Side-chain changes in a nanobody against a DUF2442 domain-containing protein

The target was a DUF2442 domain-containing protein from Streptomycetaceae.

Target sequence: MKVRFKGSAGMDQGVREGSDALSPGAEYTVLEVSCQADGPNRFRIEYSDSELPPLFDSRLFEILDSEFHASWELSLEWDGSLTIGPAAWSVSGFWEDFMDGDGRAVEIYRSERARMMGE

Starting nanobody (VHH), numbered sequentially along the chain, as is the target: EVQLVESGGGVVQPGGSLRLSCAASGFTFKYSVQYWYRQAAGIERELIARITGHGTAYYVDSVKGRFTISRDNSENTMYLQMNSLRAEDTGLYYCAKDVLSVDFTPKTIWGQGTLVTVSS

The predicted pose of the binder on its target:
Amino acid sequence: MKVRFKGSAGMDQGVREGSDALSPGAEYTVLEVSCQADGPNRFRIEYSDSELPPLFDSRLFEILDSEFHASWELSLEWDGSLTIGPAAWSVSGFWEDFMDGDGRAVEIYRSERARMMGE
Amino acid sequence: EVQLVESGGGVVQPGGSLRLSCAASGFTFKYSVQYWYRQAAGIERELIARITGHGTAYYVDSVKGRFTISRDNSENTMYLQMNSLRAEDTGLYYCAKDVLSVDFTPKTIWGQGTLVTVSS
């Protein structure tokens, strides 16, 4: 799935926060879709060679390619939120381990990312 | 604790130059995307430049060709070289970085700012 960043002009602060990391008109690979039960839909995008895979508000983007990656599965979270992304990232505690720098979680992240980026 | 400390602001005449510095601590600087923002009186802070950990720079059109962002990862310091300064460049200049909340919400944190005044 690929999207284009439209720019943040005219967006509310909460929608555009952090989007200065993105270049207007640039294309990005969507790594995961987060559909919050009580909040905005968000796309997970790694926007540089940095190690930050943030979730951005989906209203910032135009969809260029809506095809799901072959590794994506739908998950239902305990709070009623939906996640569409690599099944390996849906394992309980995965993102906590990743944020803590756990070597196994980091390797799992990078492996699925490389597959989606065509590496 | 993450800290960003700007310096190098001052009063300068139109057409003059200044070099701003941002000293960073409390995080792994070489992996971080770093930003310069400015805020004129009565206006929201605006992005003017950013630089990746590897040194790839982006500039908004109003400063392109006049300002140069750079970084020294060995000194944990980012710089903004400002040339051909105009009255419209007057404002409070902030260095900034992104952090993630536990839910991966991106947030920008800023330093205290350094004042640049361009006046004849």

All structures and outcomes here were computed, so each verdict reflects a model's assessment of a predicted interface rather than a laboratory measurement.

Design 1. Tryptophan in place of Phe104, in the nanobody's CDR3, was predicted to be highly advantageous. Phenylalanine had rested against the target's Pro53, Leu55, Trp95 and Met99. Tryptophan traded Pro53 for Glu96 and kept the others, along with a backbone hydrogen bond to Leu55. The larger ring probably filled this mostly hydrophobic patch better, outweighing losses that included the hydrogen bonds from binder Asp103 and Thr105 to target Arg42. This design became the current lead.

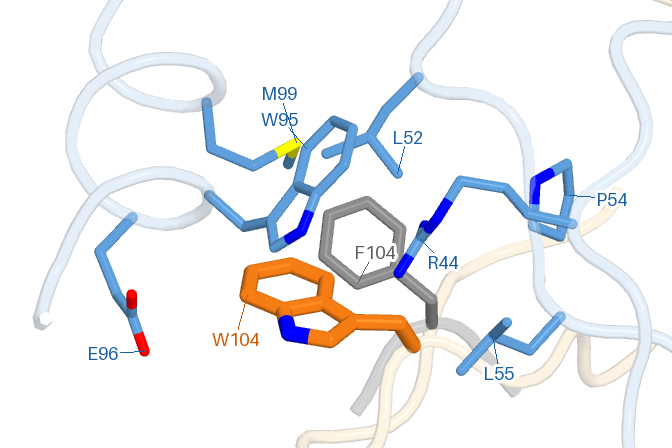
Tryptophan (orange) in place of Phe104 (gray), with target residues in blue, including Leu55, Trp95, Glu96 and Met99. Throughout, dashed lines are the polar contacts of just the one model drawn; some don't hold up in repeat predictions, and the text doesn't count them.

Design 2. Threonine in place of Lys107, in CDR3, was predicted to be severely damaging, and the lysine was kept. Both side chains only grazed target Glu17. Nearby, binder Trp104 shifted its contacts, Asp103 exchanged a salt bridge with target Arg42 for a backbone hydrogen bond, and binder Thr105 no longer lay against that arginine. The lysine may have supported the loop or complemented an acidic surface, but its direct contacts did not explain so large an effect.

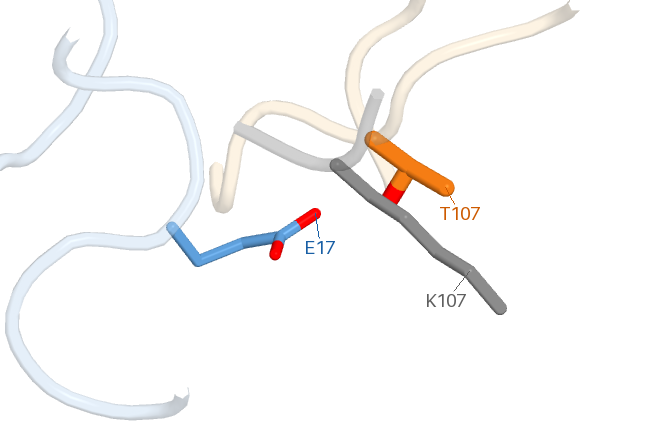
Threonine in place of Lys107, shown with target Glu17.

Design 3. With glutamine in place of Tyr35, in CDR1, the prediction was one of severe damage, so the current lead stood. Tyrosine had sat against target Ala21, whereas the variant could not be placed reliably on the target. A flexible polar amide may be a poor substitute for a broad ring lying over an alanine methyl group.

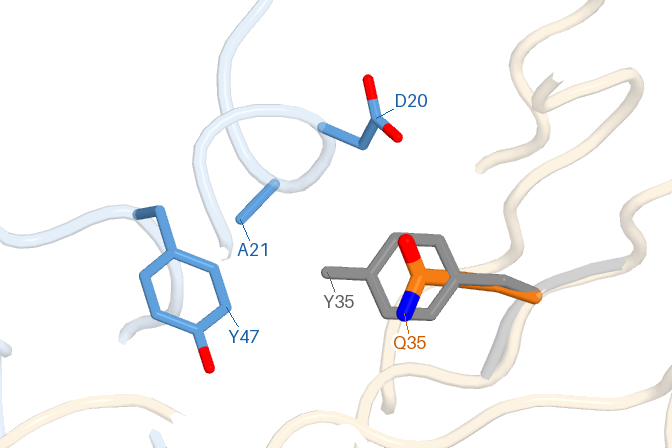
Glutamine in place of Tyr35, overlaid on the earlier design's pose, with target Asp20, Ala21 and Tyr47.

Design 4. Tryptophan in place of Val33, in CDR1, was predicted to be very damaging and was not retained. Valine had made contact with target Tyr47, but with tryptophan no dependable arrangement of the complex emerged. There was probably too little room for a double ring where a compact side chain had fitted.

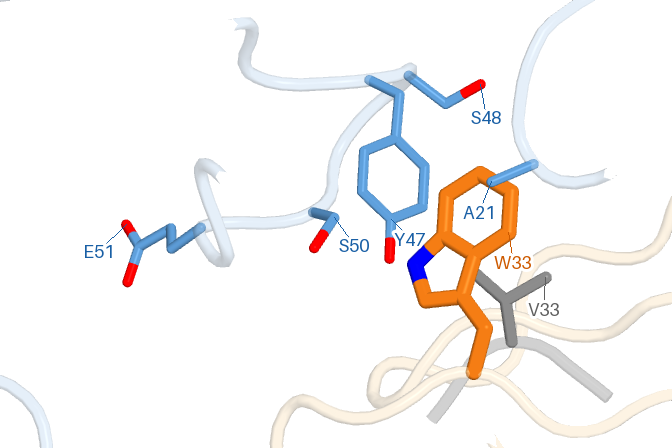
Tryptophan in place of Val33, with target Ala21, Tyr47, Ser48, Ser50 and Glu51.

Design 5. Lysine in place of Thr108, in CDR3, was predicted to be advantageous, and it joined Trp104 in the current lead. Threonine had used its backbone to hydrogen-bond to target Glu17, and lysine bonded to that glutamate's backbone. Elsewhere, binder Tyr37 gained a hydrogen bond to the same backbone, binder Asp98 gained one to target Tyr47, and binder Glu44 met target Gln13. A positive charge near the acidic Glu17 may have helped the wider interface settle.

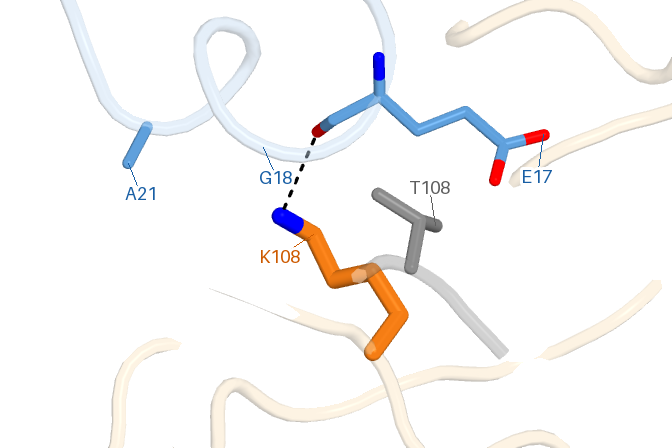
Lysine in place of Thr108, with target Glu17, Gly18 and Ala21.

Design 6. Asparagine in place of Tyr31, in CDR1, was predicted to be tolerated, leaving the current lead as it was. Each residue merely brushed target Ser50, which suggested that the aromatic ring contributed little at this edge of the interface.

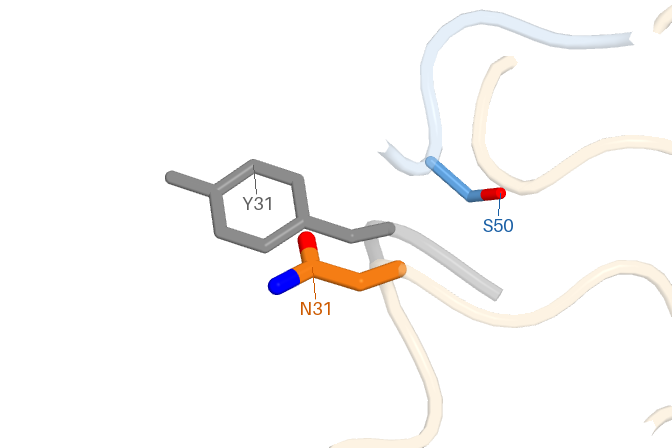
Asparagine in place of Tyr31, shown with target Ser50.

Design 7. Leucine in place of Tyr31 came out as neutral in the prediction and was not adopted. The marginal contact with target Ser50 disappeared, and leucine found no consistent partner. The position seemed indifferent to whether its side chain was aromatic, polar or aliphatic.

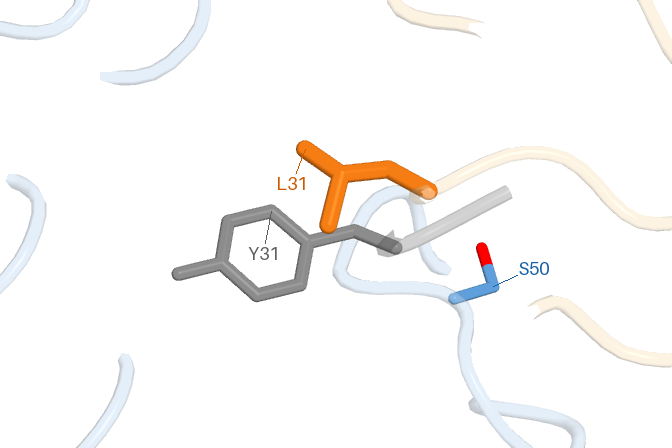
Leucine in place of Tyr31, shown with target Ser50.

Design 8. Glycine in place of His54, in CDR2, was predicted to be tolerated, without displacing the current lead. Histidine had formed a hydrogen bond to target Asp49, while glycine made no lasting contact. The bond was apparently worth little, as often happens when water can satisfy both partners equally well.

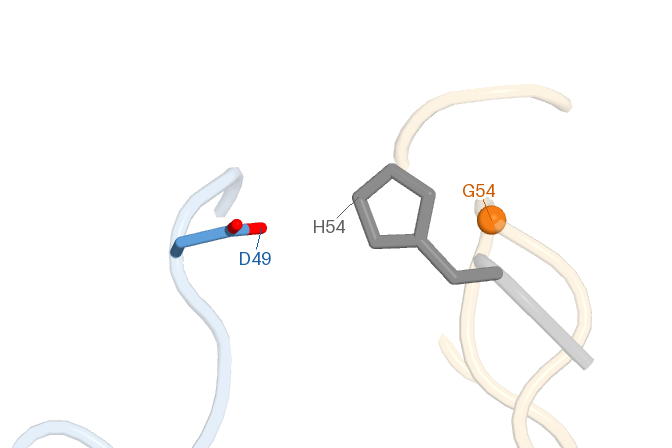
Glycine in place of His54, shown with target Asp49.

Design 9. Arginine in place of Tyr35, in CDR1, was predicted to be severely damaging and was set aside. As with glutamine, a complex with the ring against target Ala21 gave way to one too uncertain to interpret. A long, charged side chain presumably suited this small nonpolar contact poorly.

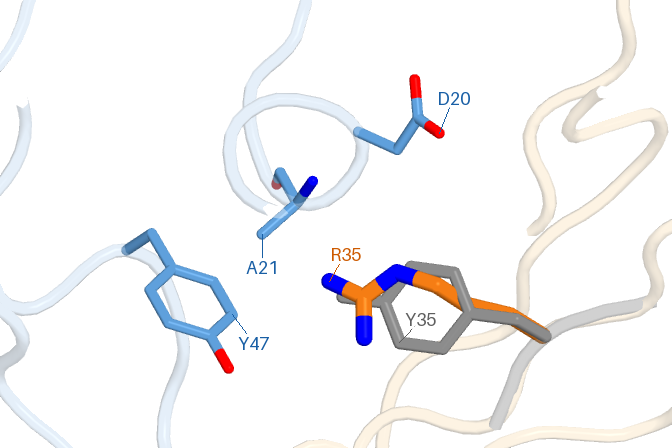
Arginine in place of Tyr35, overlaid on the earlier design's pose, with target Asp20, Ala21 and Tyr47.

Design 10. Glutamate in place of Asp98, in CDR3, was damaging according to the prediction, so aspartate stayed. Both acids lay against target Tyr47 and hydrogen-bonded to it, leaving the difference unexplained by contacts alone. The extra methylene group may have made the same bond harder to form without crowding or strain.

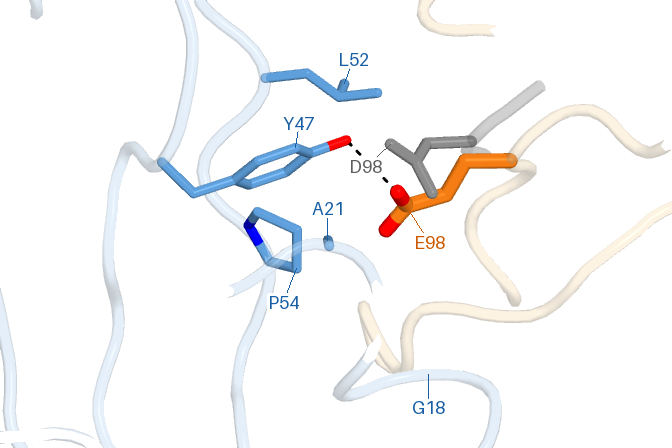
Glutamate in place of Asp98, with target residues including Ala21, Tyr47, Leu52 and Pro54.

Design 11. For valine in place of Thr105, in CDR3, the predicted effect was negligible, and the current lead was kept. Valine, similar in shape to threonine, leaned on target Arg42 just as threonine had, although binder Asp103 lost its salt bridge to that arginine. Neither the hydroxyl group nor the salt bridge appeared essential.

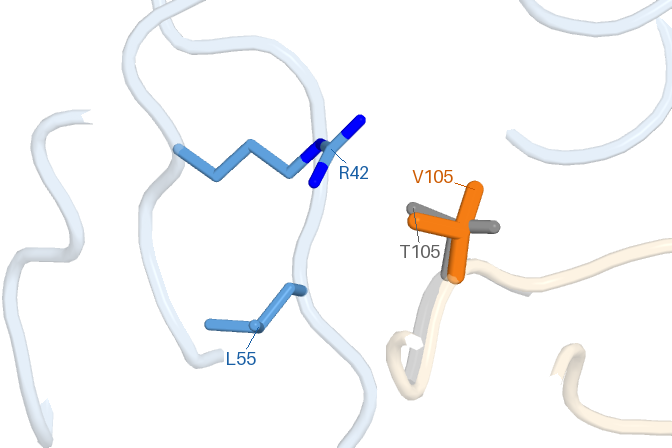
Valine in place of Thr105, with target Arg42 and Leu55.

Design 12. Tryptophan in place of Asp98, in CDR3, was predicted to be highly damaging and was dropped. The ring touched target Tyr47, Leu52 and Pro54, but aspartate's hydrogen bond to Tyr47 was gone. Binder Tyr35 also left target Ala21 and bonded to Tyr47 instead. Together with the glutamate result, this suggested that position 98 needed a short polar side chain, and that added bulk could disturb a neighbor.

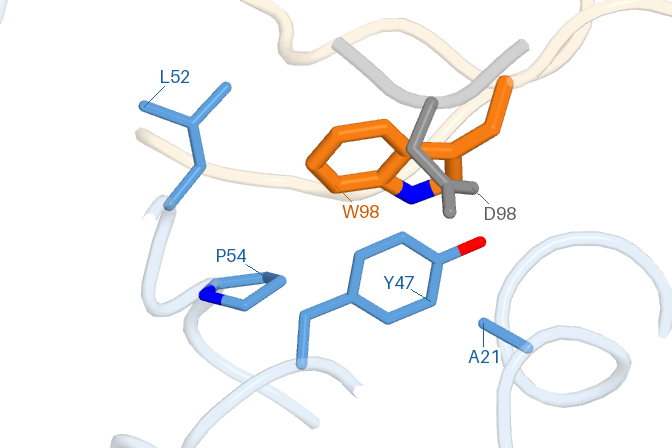
Tryptophan in place of Asp98, with target Ala21, Tyr47, Leu52 and Pro54.

Design 13. Threonine in place of Leu100, in CDR3, was predicted to be advantageous and entered the current lead alongside Trp104 and Lys108. Leucine had reached target Leu52, Pro54 and Met99. Threonine kept Leu52 and Pro54, while the salt bridge between binder Asp103 and target Arg42 was lost. The contacts did not account for the gain, though a smaller, beta-branched residue may have suited the shape of the loop.

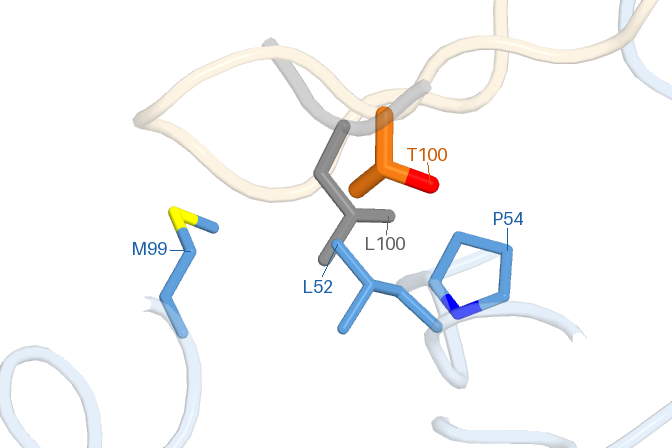
Threonine in place of Leu100, with target Leu52, Pro54 and Met99.

Design 14. Histidine in place of Lys108, in CDR3, was predicted to be damaging, and lysine remained. Histidine preserved the hydrogen bond to the backbone of target Glu17 and also rested against that residue. Since threonine, lysine and histidine all bonded to Glu17, lysine's advantage plausibly came from its reach or its full positive charge.

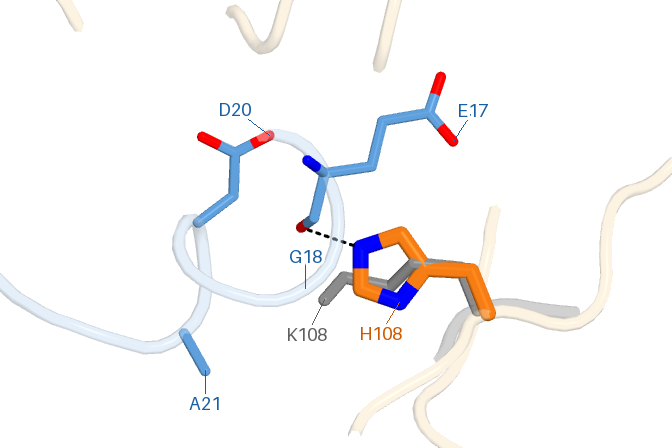
Histidine in place of Lys108, with target Glu17, Gly18, Asp20 and Ala21.

Design 15. Putting methionine in place of Tyr35, in CDR1, was predicted to be damaging, so the current lead held. Methionine gave up the contact with target Ala21 and only skimmed Asp20. Binder Tyr37 lost its bond to the backbone of target Glu17, and binder Trp104 parted from target Leu52. New hydrogen bonds from binder Tyr31 and Thr100 to target Ser50 and Leu52, respectively, evidently did not compensate. The penalty was milder than with glutamine or arginine, suggesting that a nonpolar chain could partly stand in for the ring.

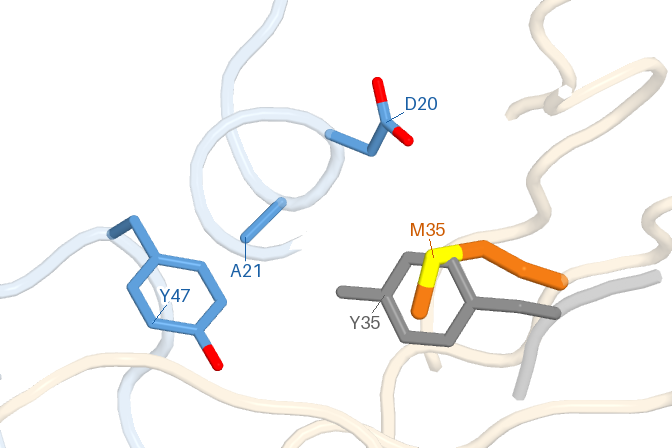
Methionine in place of Tyr35, with target Asp20, Ala21 and Tyr47.

Design 16. Leucine in place of Tyr31, now in a nanobody carrying Thr100, was predicted to be tolerated and was not carried forward. Tyrosine had made only glancing contact with target Ser50 and Glu51. Leucine settled against Ser50 and hydrogen-bonded to it through its own backbone, but closer contact from this CDR1 position seemed to add little.

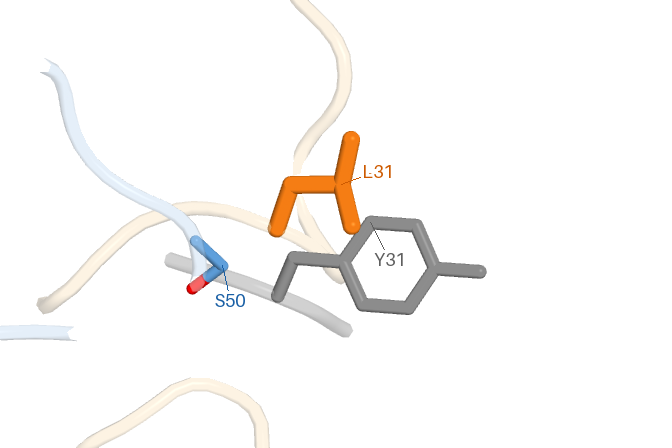
Leucine in place of Tyr31, alongside target Ser50.

The best design overall was design 13, which carried threonine in place of Leu100, tryptophan in place of Phe104 and lysine in place of Thr108. Together, these changes were predicted to be highly advantageous relative to the starting nanobody.

Its sequence: EVQLVESGGGVVQPGGSLRLSCAASGFTFKYSVQYWYRQAAGIERELIARITGHGTAYYVDSVKGRFTISRDNSENTMYLQMNSLRAEDTGLYYCAKDVTSVDWTPKKIWGQGTLVTVSS

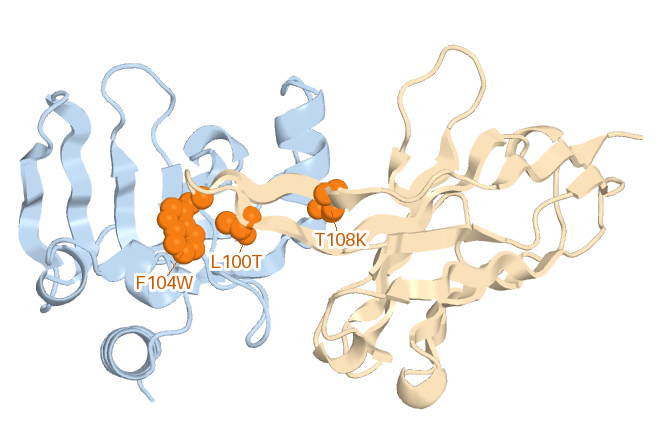
The whole final complex, with the target in pale blue, the nanobody in pale orange, and the changed side chains Thr100, Trp104 and Lys108 as orange spheres.

Against this target, the predictions favored a binder that covered two regions. On the largely hydrophobic one, they favored a large aromatic residue at position 104. In the best design, this tryptophan contacted target Arg44, Leu52, Pro53, Leu55, Trp95, Phe98 and Met99 and paired its backbone with that of Leu55. Smaller residues were preferred nearby: threonine at 100 against target Leu52 and Pro54, aspartate at 98 bonded to target Tyr47, and valine at 33.

On the second region, around the target's helical Glu17, Asp20 and Ala21, the predictions favored tyrosine at 35 and lysines at 107 and 108. Binder Tyr37 and Arg50 added hydrogen bonds there, and binder Glu44 and Arg45 formed salt bridges with target Arg16 and Glu17, although none of those binder positions was varied.

Binder positions 31, 54 and 105 accepted the changes tried without benefit. The predictions argued against replacing the ring of Tyr35, adding bulk at 33 or 98, or giving up either lysine, even when the replacement kept or extended the contacts with the target.